# Tuning an antibody Fv against a Paenibacillus alvei transglycosylase

The target is a transglycosylase from Paenibacillus alvei, possibly a single domain of it: MNCTCNQCKHEFDIDVQSRVLFDDVEEMYFTCPKCSEHYRVTVSNTDIRKKIKQIQKATADGNVNRMKKLKKQVNKMVEDLKEEVKNHG

The starting Fv, numbered sequentially along each chain: VH: QVQLQQSGTELKKPGASVKISCKATGYTFTKHFIEWIKQRPGHGLEWIGEISIRYGRANYNENFKGKATFTANTSSNTVYMQLSSLTSEDSAVYYCARAKYLQGFAYWGQGTLVTVSA VL: DIVMTQSQKFMSTSVGDRVSVTCKASQNIHGPVAWYQEKPGQSPKTLIYSATKRASGVPDRFTGSASGTDFTLTITNVQSEDLAEYFCQQSLQRPFTFGGGTKLEIK

Predicted structure:
Amino acid sequence: MNCTCNQCKHEFDIDVQSRVLFDDVEEMYFTCPKCSEHYRVTVSNTDIRKKIKQIQKATADGNVNRMKKLKKQVNKMVEDLKEEVKNHG
Amino acid sequence: QVQLQQSGTELKKPGASVKISCKATGYTFTKHFIEWIKQRPGHGLEWIGEISIRYGRANYNENFKGKATFTANTSSNTVYMQLSSLTSEDSAVYYCARAKYLQGFAYWGQGTLVTVSA
Amino acid sequence: DIVMTQSQKFMSTSVGDRVSVTCKASQNIHGPVAWYQEKPGQSPKTLIYSATKRASGVPDRFTGSASGTDFTLTITNVQSEDLAEYFCQQSLQRPFTFGGGTKLEIK
Repeated sequence: MNCTCNQCKHEFDIDVQSRVLFDDVEEMYFTCPKCSEHYRVTVSNTDIRKKIKQIQKATADGNVNRMKKLKKQVNKMVEDLKEEVKNHG
Repeated sequence: QVQLQQSGTELKKPGASVKISCKATGYTFTKHFIEWIKQRPGHGLEWIGEISIRYGRANYNENFKGKATFTANTSSNTVYMQLSSLTSEDSAVYYCARAKYLQGFAYWGQGTLVTVSA
Repeated sequence: DIVMTQSQKFMSTSVGDRVSVTCKASQNIHGPVAWYQEKPGQSPKTLIYSATKRASGVPDRFTGSASGTDFTLTITNVQSEDLAEYFCQQSLQRPFTFGGGTKLEIK
């Protein structure tokens, strides 16, 4: 997938990286290869990752109501985790 | 204003232990990790490990497992590092630090000199 | 473990000069590299984070750059107060590791 860096306007193919921020909290991100601008894709912890697997199963089972409920829960969990990441650094 | 205030210089004999304190002010103590770093002349900086106050969990550099132990006292906003079975190799300045997302170790204590000599 | 290598332990320069401190990683870091300044009698201070971003309050004569596994801290218009030891550090994975340091002397 291609994008244009917001900072330096360089065009590049996105190469998503993963790292552990702290405890069980992981960040998925990519960087501009020219200026190293950091772009966060998402954060997750063990509970979030477990619910993502449940979403995959609900989708494969065709359980649309369960899939939508789980997605809503995950979205809130991710937003709460983003605030925690700000506080930890 | 974030401040990390460390305890003072320690003079110890081989085989003893030492406990260094790091008192945190200017932020919510329970929401952040405290990092510990060793600085020995000619050896640069070495990450010892970190403690999560919120989760009560420490993560140690393998080179310091069995040497360093982290504890915290939330009523006094203080983190402690104990070094056991001191040798001359433990003579160093020790720093506590706090990381900030996308800013490295943004806040450093003033350092604590530990000298181990017979 | 990721090894960060600063091949020059000592550098000497003059006020007004341009100097570059180098740091090489043993593997791809993909961004999270910091540079610290340690002046005599003071604790380390973050100069650069994310390989290229200046920390708050750091003069614009300090710049960071990256090419592959090579990371560079460049100081232009060197000032006498830049007398310090400079360390790179990776925070991609634990254990976090530092370069061995480069002591900058100002003539």

None of these binders has been made or assayed, so all structures and binding effects are predictions.

## CDR-L2, CDR-L3 and the VH loops

Here's the takeaway for VL Thr52Ile + VL Arg94Glu: predicted binding deteriorates sharply. In the parent (the best design so far, here the starting Fv), both residues hydrogen-bond to target backbone, VL Thr52 at Cys35 and VL Arg94 at Val20 and Leu21. Isoleucine lacks a hydroxyl and charged glutamate cannot donate a hydrogen bond, so both attachments may be lost. That is only an inference, since the variant has no reliable pose.

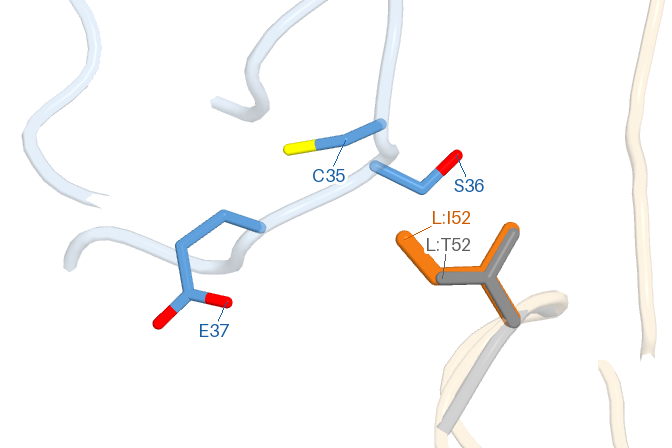
VL Thr52Ile, overlaid on the parent's pose, with the old side chain in gray, the new one in orange and target Cys35, Ser36 and Glu37 in blue. Here and below, any dashes link polar atoms that lie close in one sampled model; some don't hold up in repeat predictions, and the text doesn't count them.

If VH Lys31Glu + VH Ser52His is applied to the same parent, binding is expected to drop steeply. VH Lys31 only grazes target Asn87 and His88, and VH Ser52 grazes target Asp23. The new side chains cannot be placed with confidence, and such light contacts explain little, though histidine may be too bulky beside the aspartate.

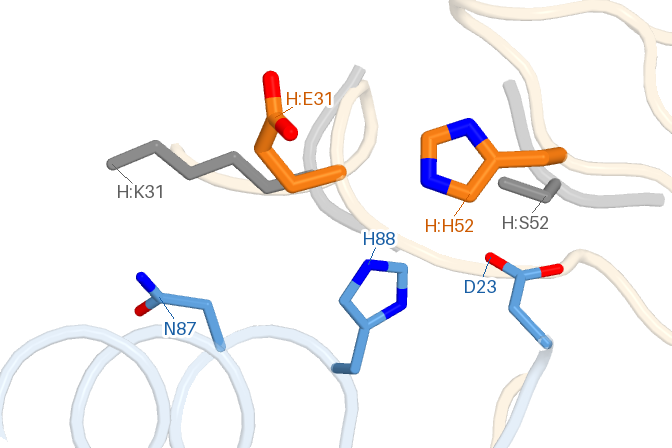
VH Lys31Glu + VH Ser52His, overlaid on the parent's pose, with target Asp23, Asn87 and His88.

With VH Lys31Leu + VH His32Thr, the modelled interaction is strongly disfavoured. The parent's VH His32 rests against target Asn87 and His88 and hydrogen-bonds to the Asn87 backbone. Threonine may be too short to do the same, but no dependable complex emerges, and the leucine could share the blame.

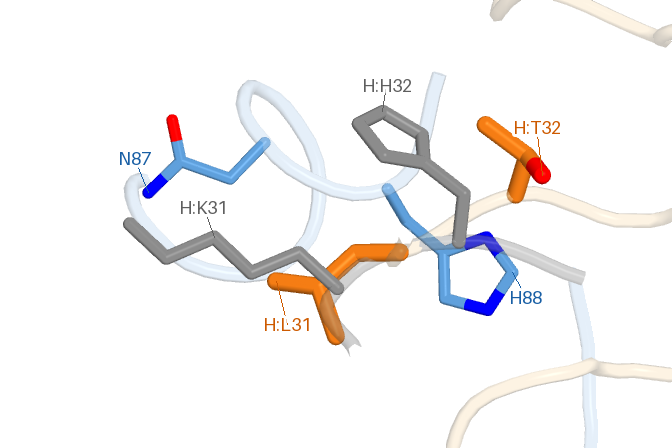
VH Lys31Leu + VH His32Thr beside target Asn87 and His88.

Computationally, VH Ser52Tyr + VL Thr52Tyr + VL Arg94Met binds far less favourably than the parent. Large rings replace small side chains near target Asp23 and Cys35, while methionine cannot reproduce arginine's hydrogen bonds to the target backbone at Val20 and Leu21. Crowding and lost bonds are both plausible, though the pose is too uncertain to tell. The starting Fv remains the parent.

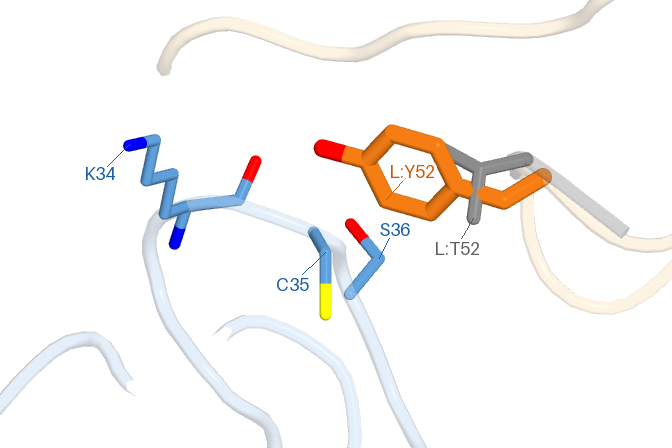
VL Thr52Tyr, overlaid on the parent's pose, with target Lys34, Cys35 and Ser36.

## CDR-L1 and the target's strands

Judged against the parent, VL Ile29Val + VL Pro32Phe has a firmer predicted hold. VL Pro32 only brushes target Arg19 and Tyr29, whereas phenylalanine lies against both and reaches His38. An aromatic ring suits such neighbours, since it can stack with other rings and with arginine's flat, charged tip. VL Val29 gives up isoleucine's faint contact with target Tyr29, so the ring is the likelier contributor, although neither replacement is tested alone.

Elsewhere, VH Tyr55 gains contact with target Phe22, and VH His32 lets go of target Asn87. VH Tyr101 picks up target Asn87 and His88 but loses its hydrogen bond to Glu27. Both replacements carry forward.

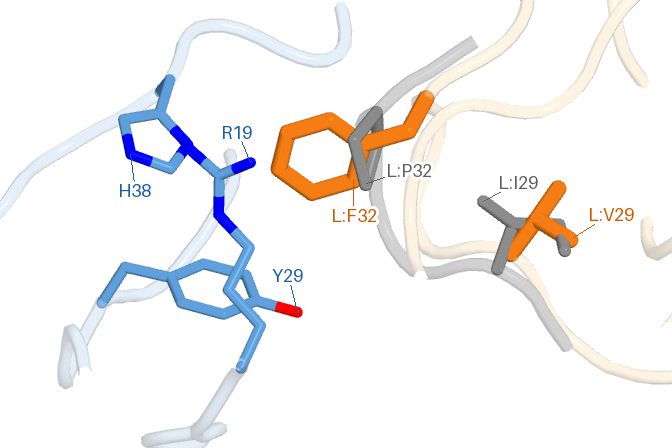
VL Ile29Val + VL Pro32Phe with target Arg19, Tyr29 and His38.

For VL Phe32Glu + VL Leu92Arg, the upshot is a large loss of predicted binding. The aromatic ring is gone, and a leucine that leans on target Arg19 becomes a positive charge. Lost packing and repulsion between arginines are reasonable guesses, with no trustworthy pose to confirm them.

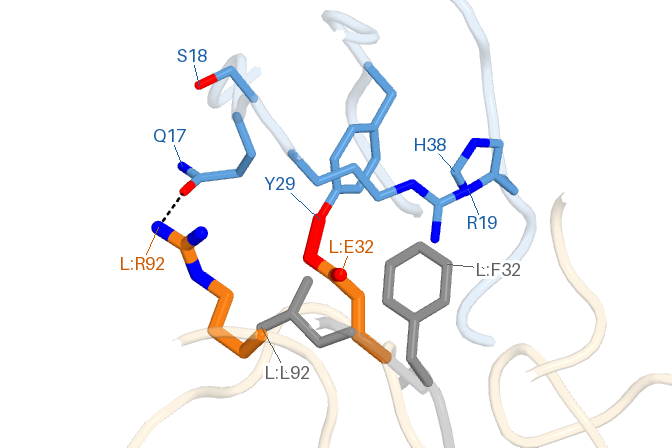
VL Phe32Glu + VL Leu92Arg with target Gln17, Ser18, Arg19, Tyr29 and His38.

Apply VH Phe33Tyr + VL His30Ile + VL Lys53His, and computed binding falls a long way. In the parent, VH Phe33 sits against target Phe22 and His88, VL His30 touches target Gln17 and hydrogen-bonds to Tyr29, and VL Lys53 forms a salt bridge with target Glu37. The variant's placement is unresolved, but nonpolar isoleucine and mostly neutral histidine are probably poor substitutes in those two polar contacts.

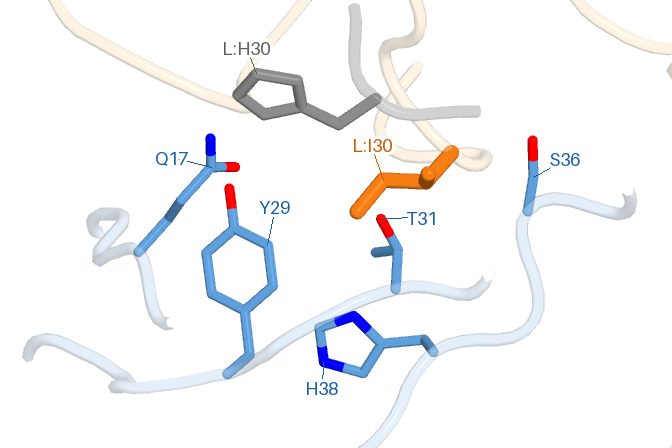
VL His30Ile among target Gln17, Tyr29, Thr31, Ser36 and His38.

Under VL Phe32Tyr + VL Thr52Ser + VL Arg94Lys, the interaction is predicted to be heavily disfavoured. VL Tyr32 keeps the ring's three partners and adds a hydrogen bond to target His38, while VL Ser52 turns a now marginal contact with target Cys35 into a backbone hydrogen bond. VL Lys94 holds the target backbone at Leu21 only, where arginine's forked tip also holds Val20.

VH contacts shift too: Tyr55 leaves target Phe22, and Tyr101 trades target Asn87 and Gly89 for Glu27. These mixed changes do not explain so large a drop, and they show that new hydrogen bonds need not mean a better design.

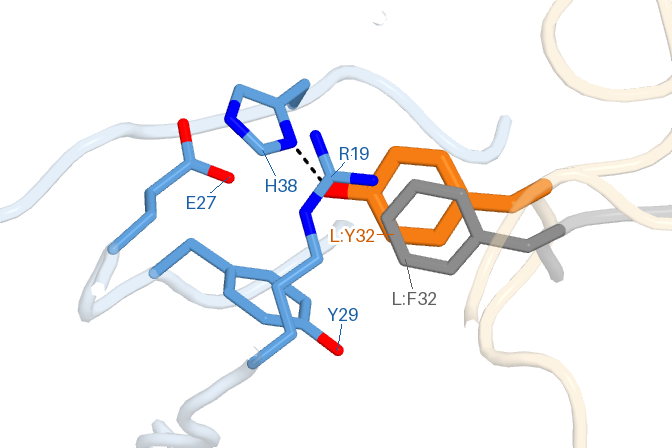
VL Phe32Tyr with target Arg19, Glu27, Tyr29 and His38.

In the calculations, VL Gly31Ser + VL Phe32Tyr compares very poorly with the parent. VL Gly31 skims target Ser36, so a side chain there might crowd the target or reshape the loop, but no convincing pose is found. This variant shares tyrosine with the previous one, which suggests, without isolating it, that the extra hydroxyl is unwelcome. The parent keeps VL Phe32.

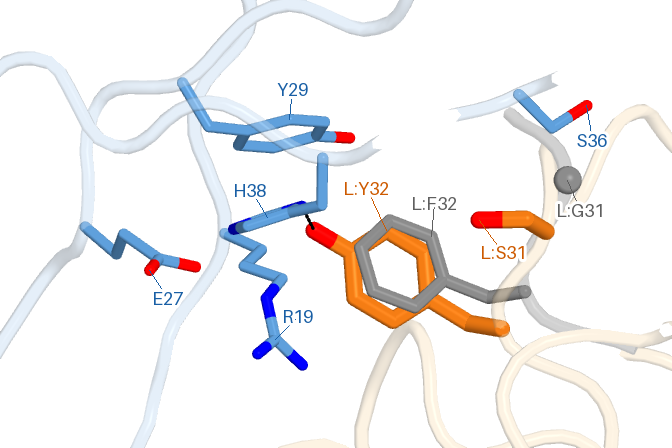
VL Gly31Ser + VL Phe32Tyr with target Arg19, Glu27, Tyr29, Ser36 and His38.

## VH at target Asp23 and the C-terminal end

Relative to the parent, VH Phe33Asn + VH Ala99Leu grips the target more firmly in the model. VH Phe33's packing against target Phe22 and His88 gives way to an asparagine hydrogen bond with Asp23. VH Leu99 lightly touches target His88, where alanine makes no lasting contact.

The neighbours rearrange around target Asp23: VH Ser52 hydrogen-bonds to it, VH Arg57 loses its salt bridge to it, and VH Tyr55 settles against it, leaving target Phe22 and Glu84. Small donors surrounding the carboxylate may suit this loop better than a ring does, though the leucine could also contribute. Both replacements join the parent.

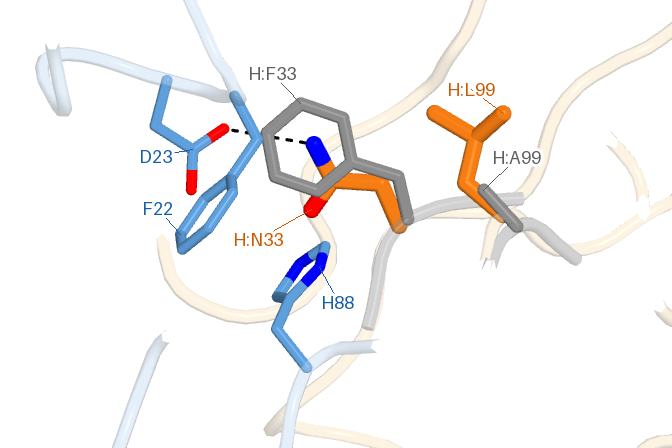
VH Phe33Asn + VH Ala99Leu, with the earlier binder overlaid on the new pose, near target Phe22, Asp23 and His88.

The short version for VH Asn33Thr + VH Lys100Asn: predicted binding weakens. Threonine touches target Asp23 without asparagine's hydrogen bond, and VH Asn100 only skirts target His88 and Gly89, whereas lysine lies against Gly89. Farther off, the VL Lys53 salt bridge and the VL Arg94 bond to target Leu21 disappear. Gains such as a hydrogen bond from VH His32 to target His88 apparently do not compensate, and the parent stays.

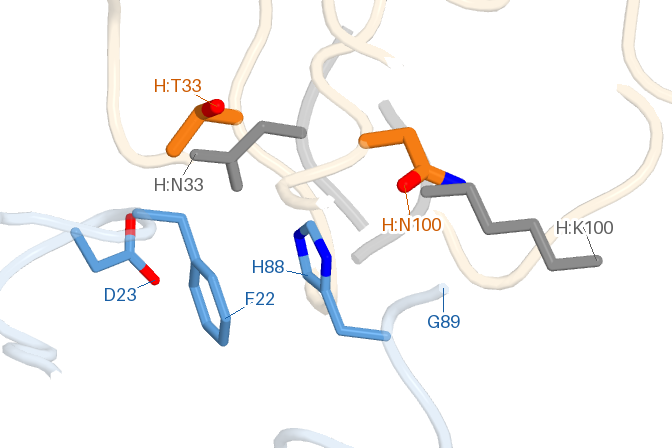
VH Asn33Thr + VH Lys100Asn with target Phe22, Asp23, His88 and Gly89.

## Around target His38, Arg40 and Asp23

If VH Lys31Arg + VH Leu102Pro + VL Ser50Asp is introduced, binding is predicted to go up. VL Ser50 has no persistent partner, but aspartate forms a salt bridge with target Arg40 and rests against His38. VH Arg31 grazes target His88 just as lysine does, and VH Pro102 swaps leucine's faint contacts with target Arg19 and His38 for one with Arg40.

New hydrogen bonds involving backbone link VH Arg98 to target His88, VL His30 to target His38, and VL Ser91 to target Arg19, which VL Leu92 stops packing against. The charge pair is the most direct explanation, although proline may also help by stiffening CDR-H3. All three replacements are kept.

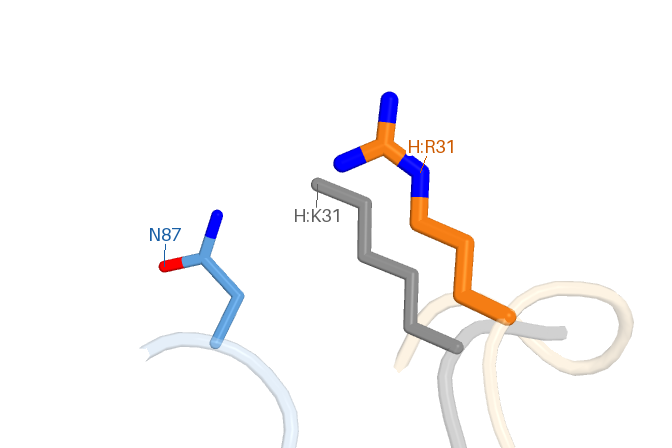
VH Lys31Arg near target Asn87.

With VH Tyr55Arg + VL Ala55Gln, the computed interaction is essentially unaffected. Arginine retains tyrosine's contact with target Asp23 and adds a salt bridge to it, as does VH Arg54. VL position 55 has no stable contact before or after. The cost of stripping water from the charges may offset their attraction, and neither replacement is kept.

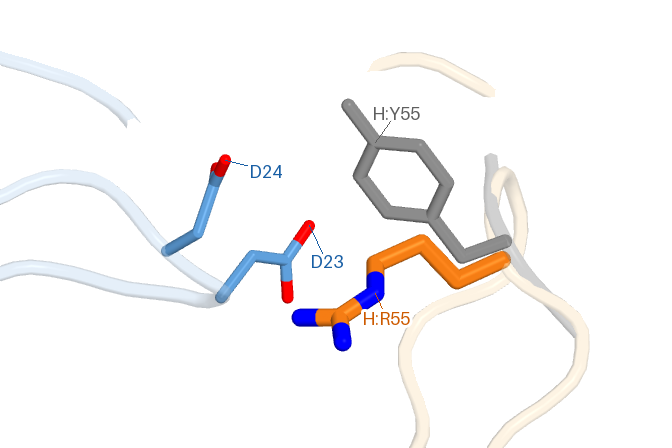
VH Tyr55Arg beside target Asp23 and Asp24.

Computationally, VL His30Val + VL Gly31Pro binds less well than the parent. VL His30 contacts target Gln17, Tyr29 and His38, hydrogen-bonding to the last two, while valine reaches only Ser36. Proline sits against target Ser36 and His38, where glycine merely brushes His38, but VL Asp50 loses its contact there and VH Arg98 loses its bond to target His88. The added nonpolar contact seems a poor exchange for histidine's network, so the parent stands.

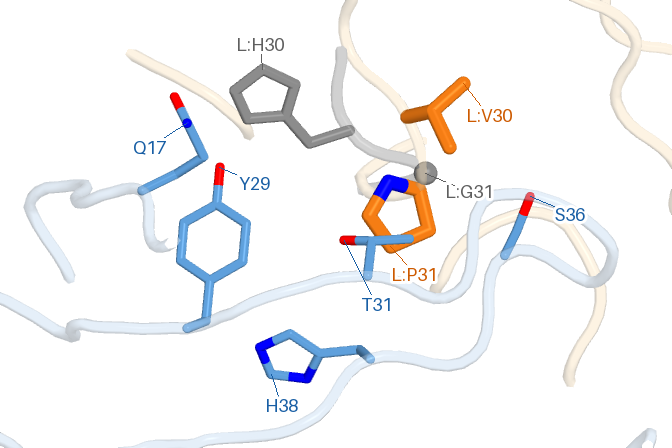
VL His30Val + VL Gly31Pro with target Gln17, Tyr29, Thr31, Ser36 and His38.

Set against the parent, the predicted hold of VH Tyr55Arg + VL Ser91Gly is neither firmer nor looser. Arginine again pairs with target Asp23. Glycine keeps the backbone hydrogen bond to target Arg19 but lacks serine's side-chain bond, and VH Arg98 loses its bond to target His88. Gains and losses may cancel, or each may be small, and the parent is unchanged.

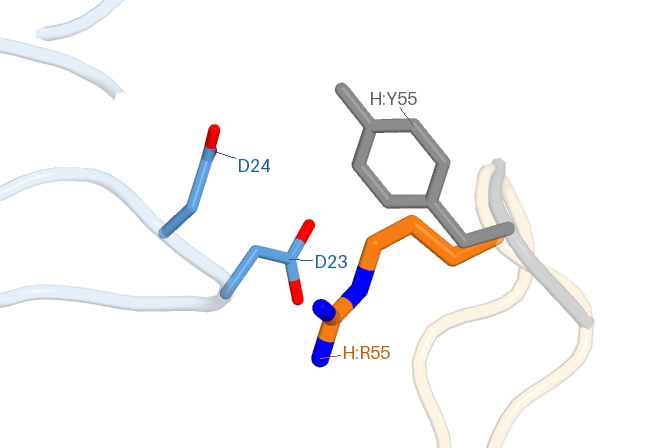
VH Tyr55Arg with target Asp23 and Asp24.

## The whole interface

The best design carries VH Lys31Arg + Phe33Asn + Ala99Leu + Leu102Pro and VL Ile29Val + Pro32Phe + Ser50Asp. It is predicted to bind far better than the starting Fv, with a confidently modelled interface.

Its sequence: VH: QVQLQQSGTELKKPGASVKISCKATGYTFTRHNIEWIKQRPGHGLEWIGEISIRYGRANYNENFKGKATFTANTSSNTVYMQLSSLTSEDSAVYYCARLKYPQGFAYWGQGTLVTVSA VL: DIVMTQSQKFMSTSVGDRVSVTCKASQNVHGFVAWYQEKPGQSPKTLIYDATKRASGVPDRFTGSASGTDFTLTITNVQSEDLAEYFCQQSLQRPFTFGGGTKLEIK

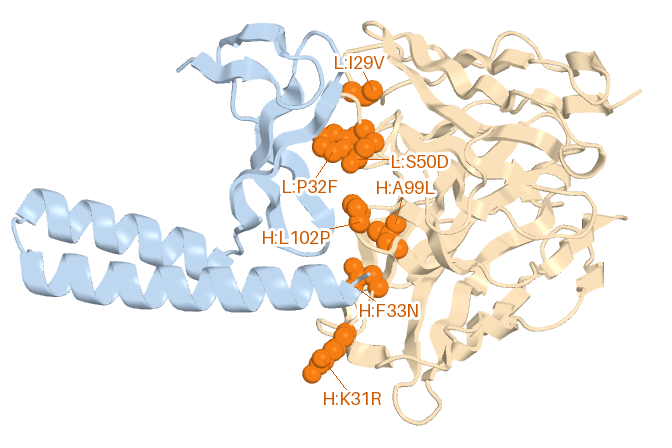
The final complex, with the target in pale blue, the binder in pale orange and side chains that differ from the start as orange spheres.

Along the target's strands, the predictions favour phenylalanine at VL 32 against target Arg19, Tyr29 and His38, with a hydrogen-bonding histidine at VL 30. They also favour complementary charges, VL Asp50 for target Arg40 and VL Lys53 for target Glu37, and arginine at VL 94 for the target backbone at Val20 and Leu21.

On the VH side, they favour small donors, Asn33 and Ser52, around target Asp23, while position 55 accepts tyrosine or arginine. The best design also keeps VH Tyr101 across target Leu21, Glu27 and Val85, VH His32 against target His88, and VH Arg54 paired with target Glu84.

The predictions argue against bulky residues at position 52 of either chain, nonpolar ones at VL 30, tyrosine or glutamate at VL 32, and replacing VL Arg94. Because every variant combines replacements, each of these single-position preferences remains an inference.